Single-residue swaps in a minibinder against an MPN domain-containing protein

The starting design is a helical minibinder of 75 residues, modelled against an MPN domain-containing protein from Qipengyuania vulgaris.

Target sequence: MALSNIVDALAANSLEHLVAVYSDEYGRRLACEVVAHGQANHVSTSARHLVVRCLSFDAKGLTLLHNHPSGHAEPSSSDIRQTLRLRDLLAPLDIRLMDHLIVGRDALFSLRSGRVI

Starting design: MRERLARLYRSVRDMPSFRRLLDRAADEAERRGGRYSRRAVARWARRHGLSVRDVLDYVAGFVRAAAESRAWLRQ

Here is the predicted structure of the unmutated complex.
């Protein structure tokens, strides 16, 4: 519950925020937090922190969300590369990157599916 | 979650040489059909006083994941 509330809050925000949702093996939410705001490259600069936070919550899943101030939901190539790098860092630890959602004004892009959902 | 690899990660996460080790292993594997120098990984582990088994295991998992990610991007 509440993922739609996070999406709505991000869609309304004029500043870029990166939000992490930590889940158990059944997909149930363990915690949610803002991990970065205001700057591009949030995933790469937050990656080490995110891994440690996943371990702290004993998470089996991680979902990332962030908004673009422009309102566009399309991911940059950097967003894609950094997300896949984080997935690679998590894999030996049996933590699944569930998705990275890019929140625009009128659209929600899922990196897992590669399309607006 | 694997406790011993989690403990390893916490101890090495801020080491630039660990990041370079991972990148080099993945790049070697891409060029060499999945192969990379396990001896070099073991040597790095010993140099830093770390469990050879744990470092080898983490690097292997990272390399496998990276290979999958690179294949995805080329589609």
């Amino acid at each position: 519950m509440a993922l739609s509330n996070i999406v709505d809050a991000l869609a309304a925000n004029s500043l870029e925020h990166l939000v992490a949702v930590y889940s158990d093996e059944y997909g149930r939410r363990l915690a949610c937090e803002v991990v970065a705001h205001g700057q591009a490259n949030h995933v790469s600069t937050s990656a080490r922190h995110l891994v440690v936070r996943c371990l702290s919550f004993d998470a089996k899943g991680l979902t990332l969300l962030h908004n673009h101030p422009s309102g566009h939901a399309e991911p940059s190539s950097s967003d894609i590369r950094q997300t896949l790098r984080l997935r690679d860092l998590l894999a030996p630890l049996d933590i699944r990157l569930m998705d990275h959602l890019i929140v625009g004004r009128d659209a929600l892009f899922s990196l897992r599916s590669g399309r607006v959902i | 979650m694997r406790e011993r690899l989690a403990r390893l990660y916490r101890s090495v996460r801020d080491m630039p040489s660990f990041r370079r080790l991972l990148d080099r292993a993945a790049d070697e594997a891409e060029r060499r059909g999945g192969r990379y120098s396990r001896r070099a990984v073991a040597r790095w582990a010993r140099r830093h006083g770390l469990s050879v088994r744990d470092v080898l295991d983490y690097v292997a998992g990272f390399v496998r994941a990276a290979a999958e990610s690179r294949a995805w991007l080329r589609q």

The binder's first helix lies against target V51, V52 and L55, its second reaches target R85, and its fourth runs along the target from L84 to L93. All structures are computed, and the effect of each swap is inferred from those predictions rather than measured. Each mutant is compared with the baseline, the best design up to that point.

The first mutant swaps Y to F at position 58, and the likely effect is much weaker binding. Binder Y58, in the fourth helix, rests on target P92 and L93 and hydrogen bonds to the backbone of target L89. With phenylalanine, no reliable complex emerges. The ring is retained, so the missing hydroxyl is the probable cause.

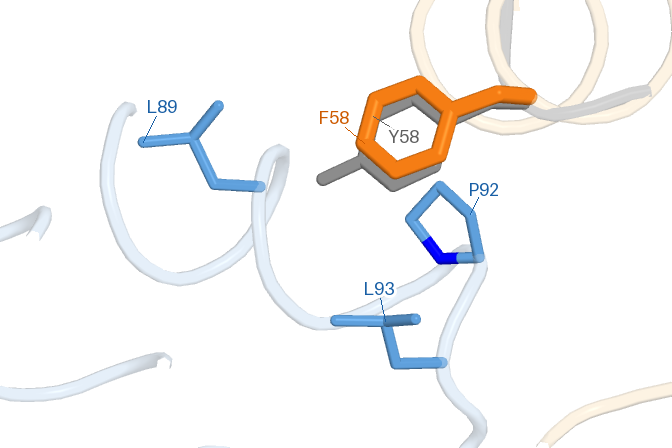
Y to F at position 58 near target L89, P92 and L93, with the old side chain gray, the new one orange and target residues blue. The close-ups each come from a single predicted structure, whose polar contacts are dashed; the text follows the consensus of the predictions, so the two can differ.

On prediction, E to N at position 68 makes binding stronger. The fourth helix gives up a salt bridge to target R87, which asparagine only grazes. Meanwhile binder L73 gains contact with target I80 and L111, and binder R19 comes near the like-charged target R85. Better seating of the helix end may outweigh the lost bridge. This mutant becomes the baseline.

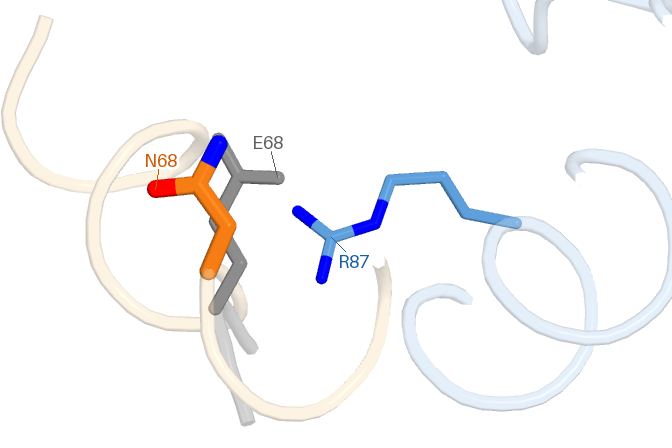
E to N at position 68, beside target R87.

With Y to F at position 9, the binder is expected to be far inferior. Binder Y9, in the first helix, lies against target V51, whereas F9 only brushes target G71 in a shifted pose. The tyrosine has no evident hydrogen bond to the target, so its contacts do not explain why the hydroxyl matters.

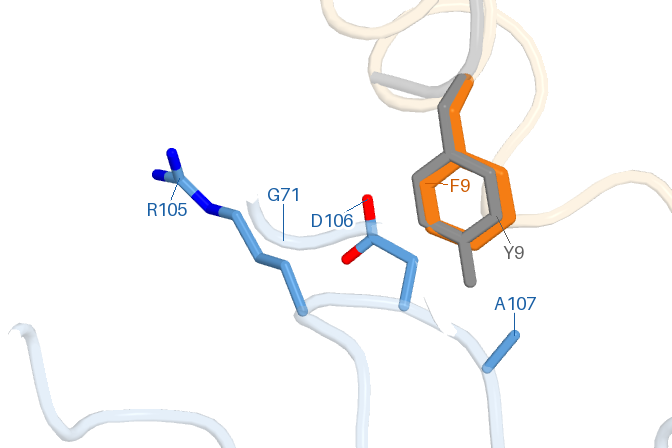
Y to F at position 9, with target G71, R105, D106 and A107.

The mutant with G to E at position 61 is predicted to fall far short of the baseline. This fourth-helix glycine lightly touches target A91 and P92, and glutamate leaves no dependable pose. A long, charged side chain probably finds neither room nor a partner there.

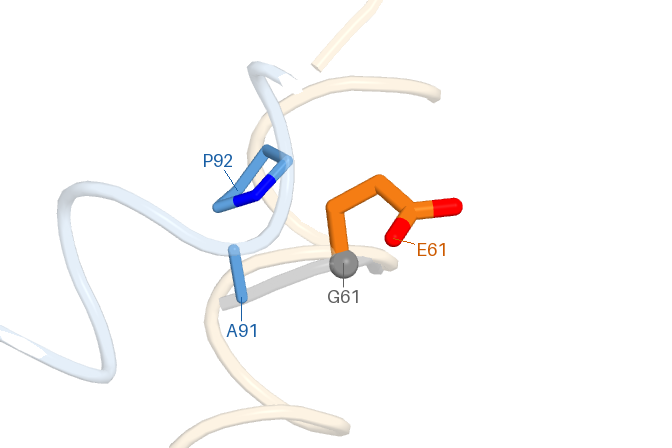
G to E at position 61, near target A91 and P92.

In modelled binding, L to N at position 73 leaves the design far below the baseline. Near the end of the fourth helix, the leucine nestles against target I80 and L111. With asparagine the placement becomes uncertain, plausibly because a polar amide suits this hydrophobic patch poorly.

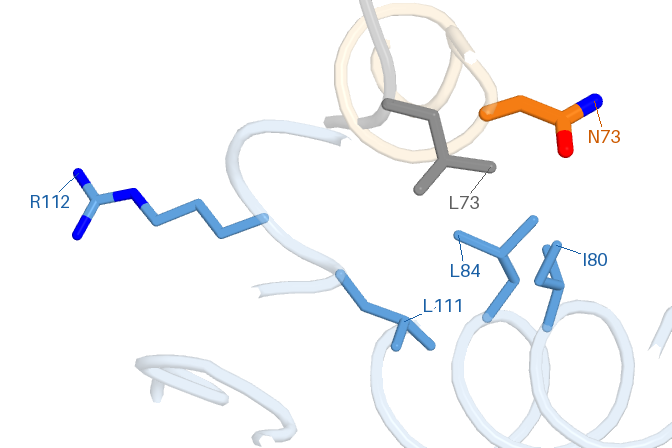
L to N at position 73, with target I80, L84, L111 and R112.

Following R to E at position 19, the complex is predicted to be more stable. The arginine, in the second helix, sits close to target R85, and glutamate forms a salt bridge with that same residue. Turning repulsion into attraction is the natural explanation. The baseline now carries both N68 and E19.

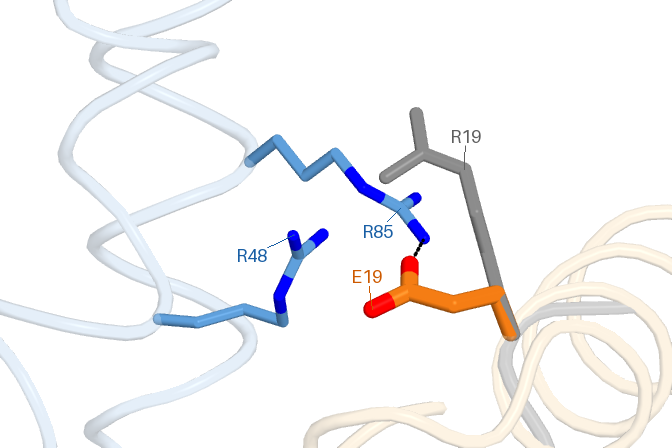
R to E at position 19, with target R48 and R85.

The likely effect of R to E at position 74 is that binding gets neither stronger nor weaker. The arginine, which ends the fourth helix, just reaches target R112, and glutamate makes no lasting contact. Neighbouring binder L73 trades target L84 for G114. Charge reversal seems to achieve little without a close partner, and the baseline stands.

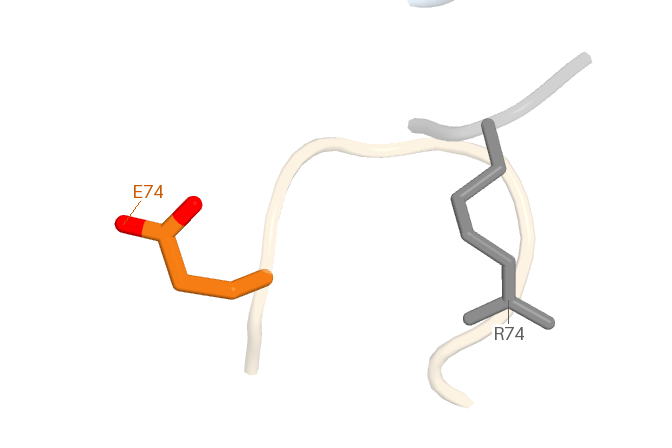
R to E at position 74, with no target residue close enough to be drawn.

Swapping L to K at position 22 would, by prediction, weaken binding greatly. This second-helix leucine makes only slight contact with target L89, yet the lysine mutant has no convincing pose. The new charge may be unwelcome near target L89 and R85, or it may disturb the binder's own packing.

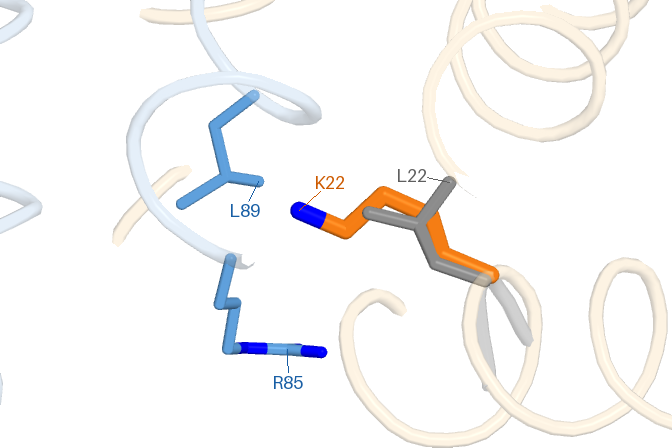
L to K at position 22, near target R85 and L89.

With R to L at position 10, the model yields a roughly equivalent binder. In the first helix, arginine leans on target L55, and leucine covers both L55 and V52. However, binder R13 loses target V52, and binder E19 loses its bridge to target R85. Gains and losses may cancel, and R10 stays.

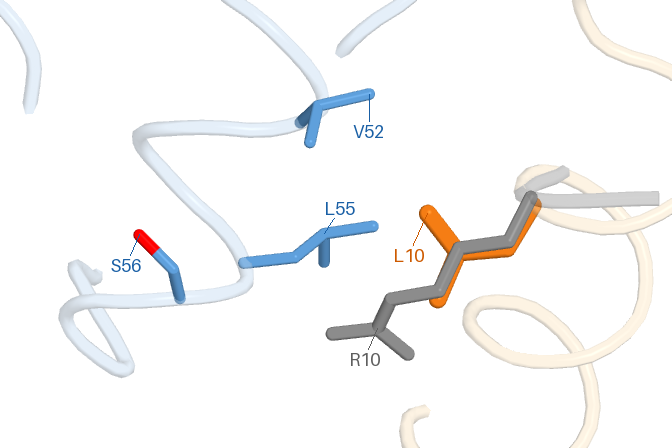
R to L at position 10, facing target V52, L55 and S56.

The mutant with A to P at position 6 is expected to underperform the baseline by a wide margin. The alanine sits against target L55, while proline gives no credible complex. Lacking a backbone amide hydrogen, proline probably distorts the first helix where it meets the target.

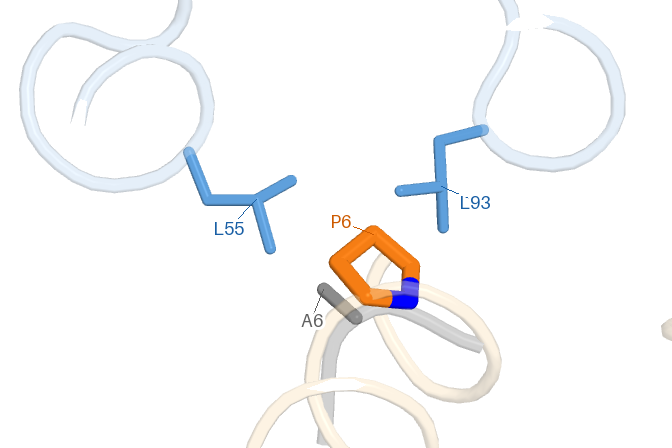
A to P at position 6, near target L55 and L93.

For predicted binding, R to K at position 74 puts the design on par with the baseline. Lysine skims target R112 just as arginine does, and binder R2 picks up packing and a backbone hydrogen bond at target L93. Together with the glutamate mutant, this suggests that position 74 contributes little. The swap is not kept.

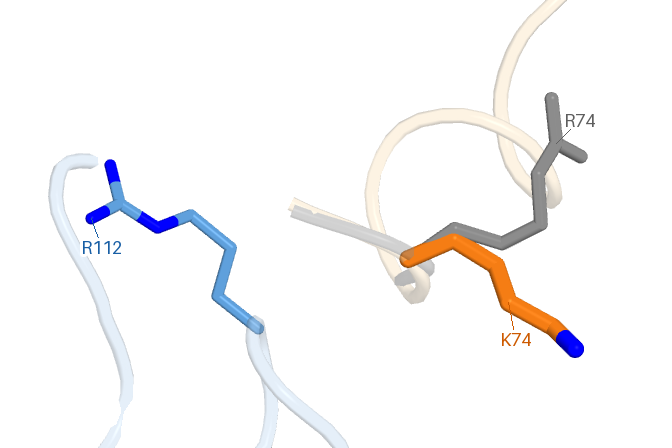
R to K at position 74, beside target R112.

After L to T at position 5, the modelled complex is much less stable. This first-helix leucine sits at the edge of target P92 and L93; threonine holds no consistent contact, and the binder lies differently. Smaller, more polar and less suited to helices, it may undermine the helix that presents binder A6, Y9 and R10.

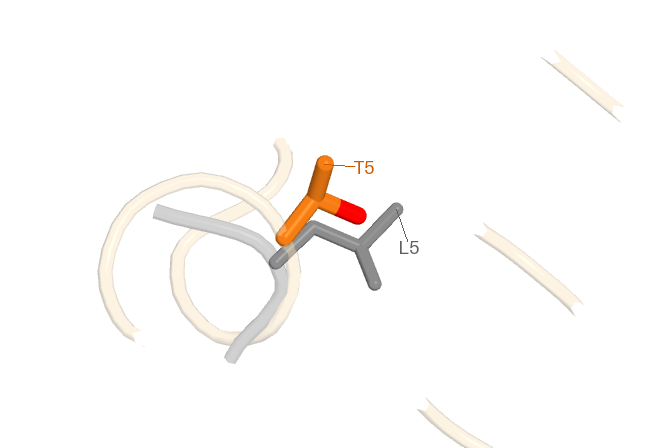
L to T at position 5, with no target residue near enough to appear.

The expected effect of Y to V at position 58 is far weaker binding. Valine retains neither the hydrogen bond to target L89 nor the packing on P92 and L93, and the pose changes. Both replacements here lack the hydroxyl, which supports the inference that this hydrogen bond anchors the binder.

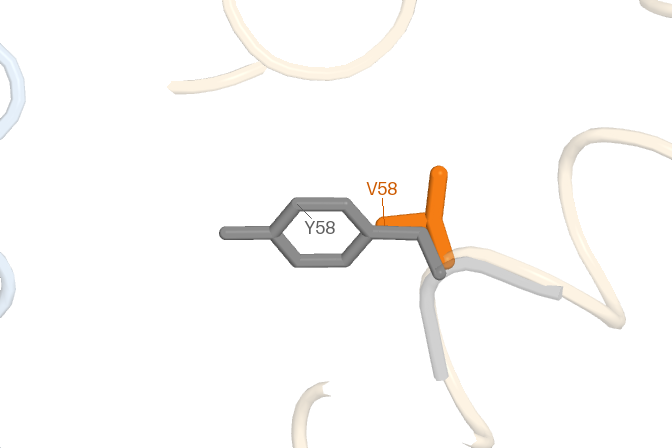
Y to V at position 58, with no target residue within drawing range.

By the prediction, D to N at position 23 makes little difference to binding. The second helix's salt bridge from this position to target R85 becomes a hydrogen bond, while binder F62 gains packing on target R85 and binder R2 on target L93. A neutral partner may suffice with binder E19 nearby. The baseline keeps D23.

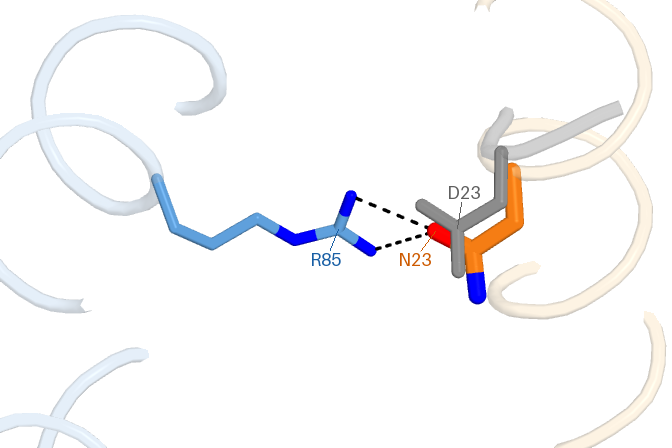
D to N at position 23, beside target R85.

With G to I at position 61, the binder is predicted to prove much poorer. Glycine's light contact with target A91 and P92 again gives way to an uncertain pose. Since a hydrophobic and a charged replacement fare alike, lack of space is the likelier cause.

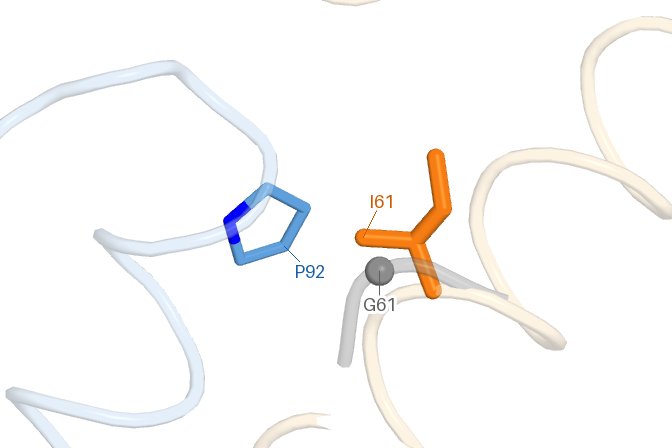
G to I at position 61, next to target P92.

The mutant with Q to E at position 75 about matches the baseline in computed binding. The terminal glutamine brushes target S113, and glutamate brushes both S113 and R115, while binder R2 gains a hydrogen bond to the backbone of target L93. The chain end is probably too mobile to benefit from the charge, and the swap is not adopted.

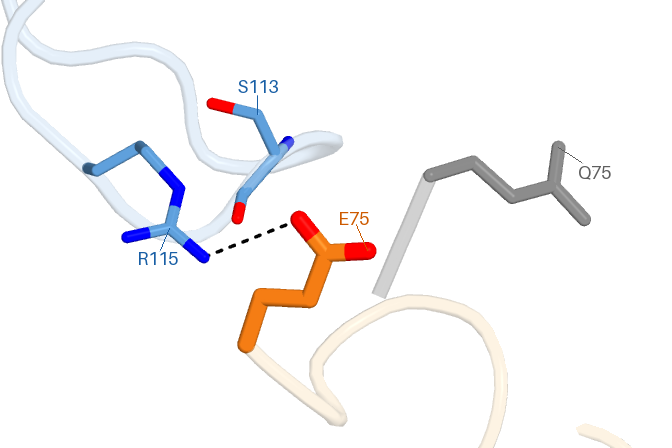
Q to E at position 75, near target S113 and R115.

The best design overall combines E to N at position 68 with R to E at position 19. Its interface is modelled with confidence, and its predicted binding is far better than that of the starting design.

Final design: MRERLARLYRSVRDMPSFERLLDRAADEAERRGGRYSRRAVARWARRHGLSVRDVLDYVAGFVRAAANSRAWLRQ

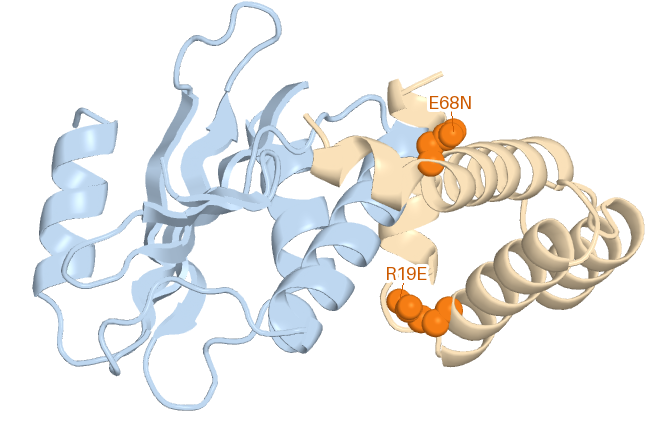
The final complex, with the target pale blue, the binder pale orange and the side chains that differ from the start as orange spheres.

Against this target, the predictions favor tyrosine at binder position 58, bonded to the backbone of target L89, and glycine at 61, where target A91 and P92 pass close. They favor leucine at 73 for the hydrophobic patch of target I80, L84 and L111, and an acid at 19 facing target R85. Position 23 accepts an acid or an amide, while 68 does better with asparagine than with a glutamate bridging to target R87. Binder Y9, A6, L5 and L22 are best retained, even though the last two make little direct contact.

Binder W72 lies across target T83, L84, R87, L97 and L111, binder F62 and S69 meet target D88, and binder D14 pairs with target R48, but these positions remain untested. Positions 10, 74 and 75 tolerate the swaps tried. The predictions argue against losing either tyrosine hydroxyl, adding bulk at 61, placing proline in the first helix, putting polar residues at 5, 22 or 73, and bringing positive charge near target R85.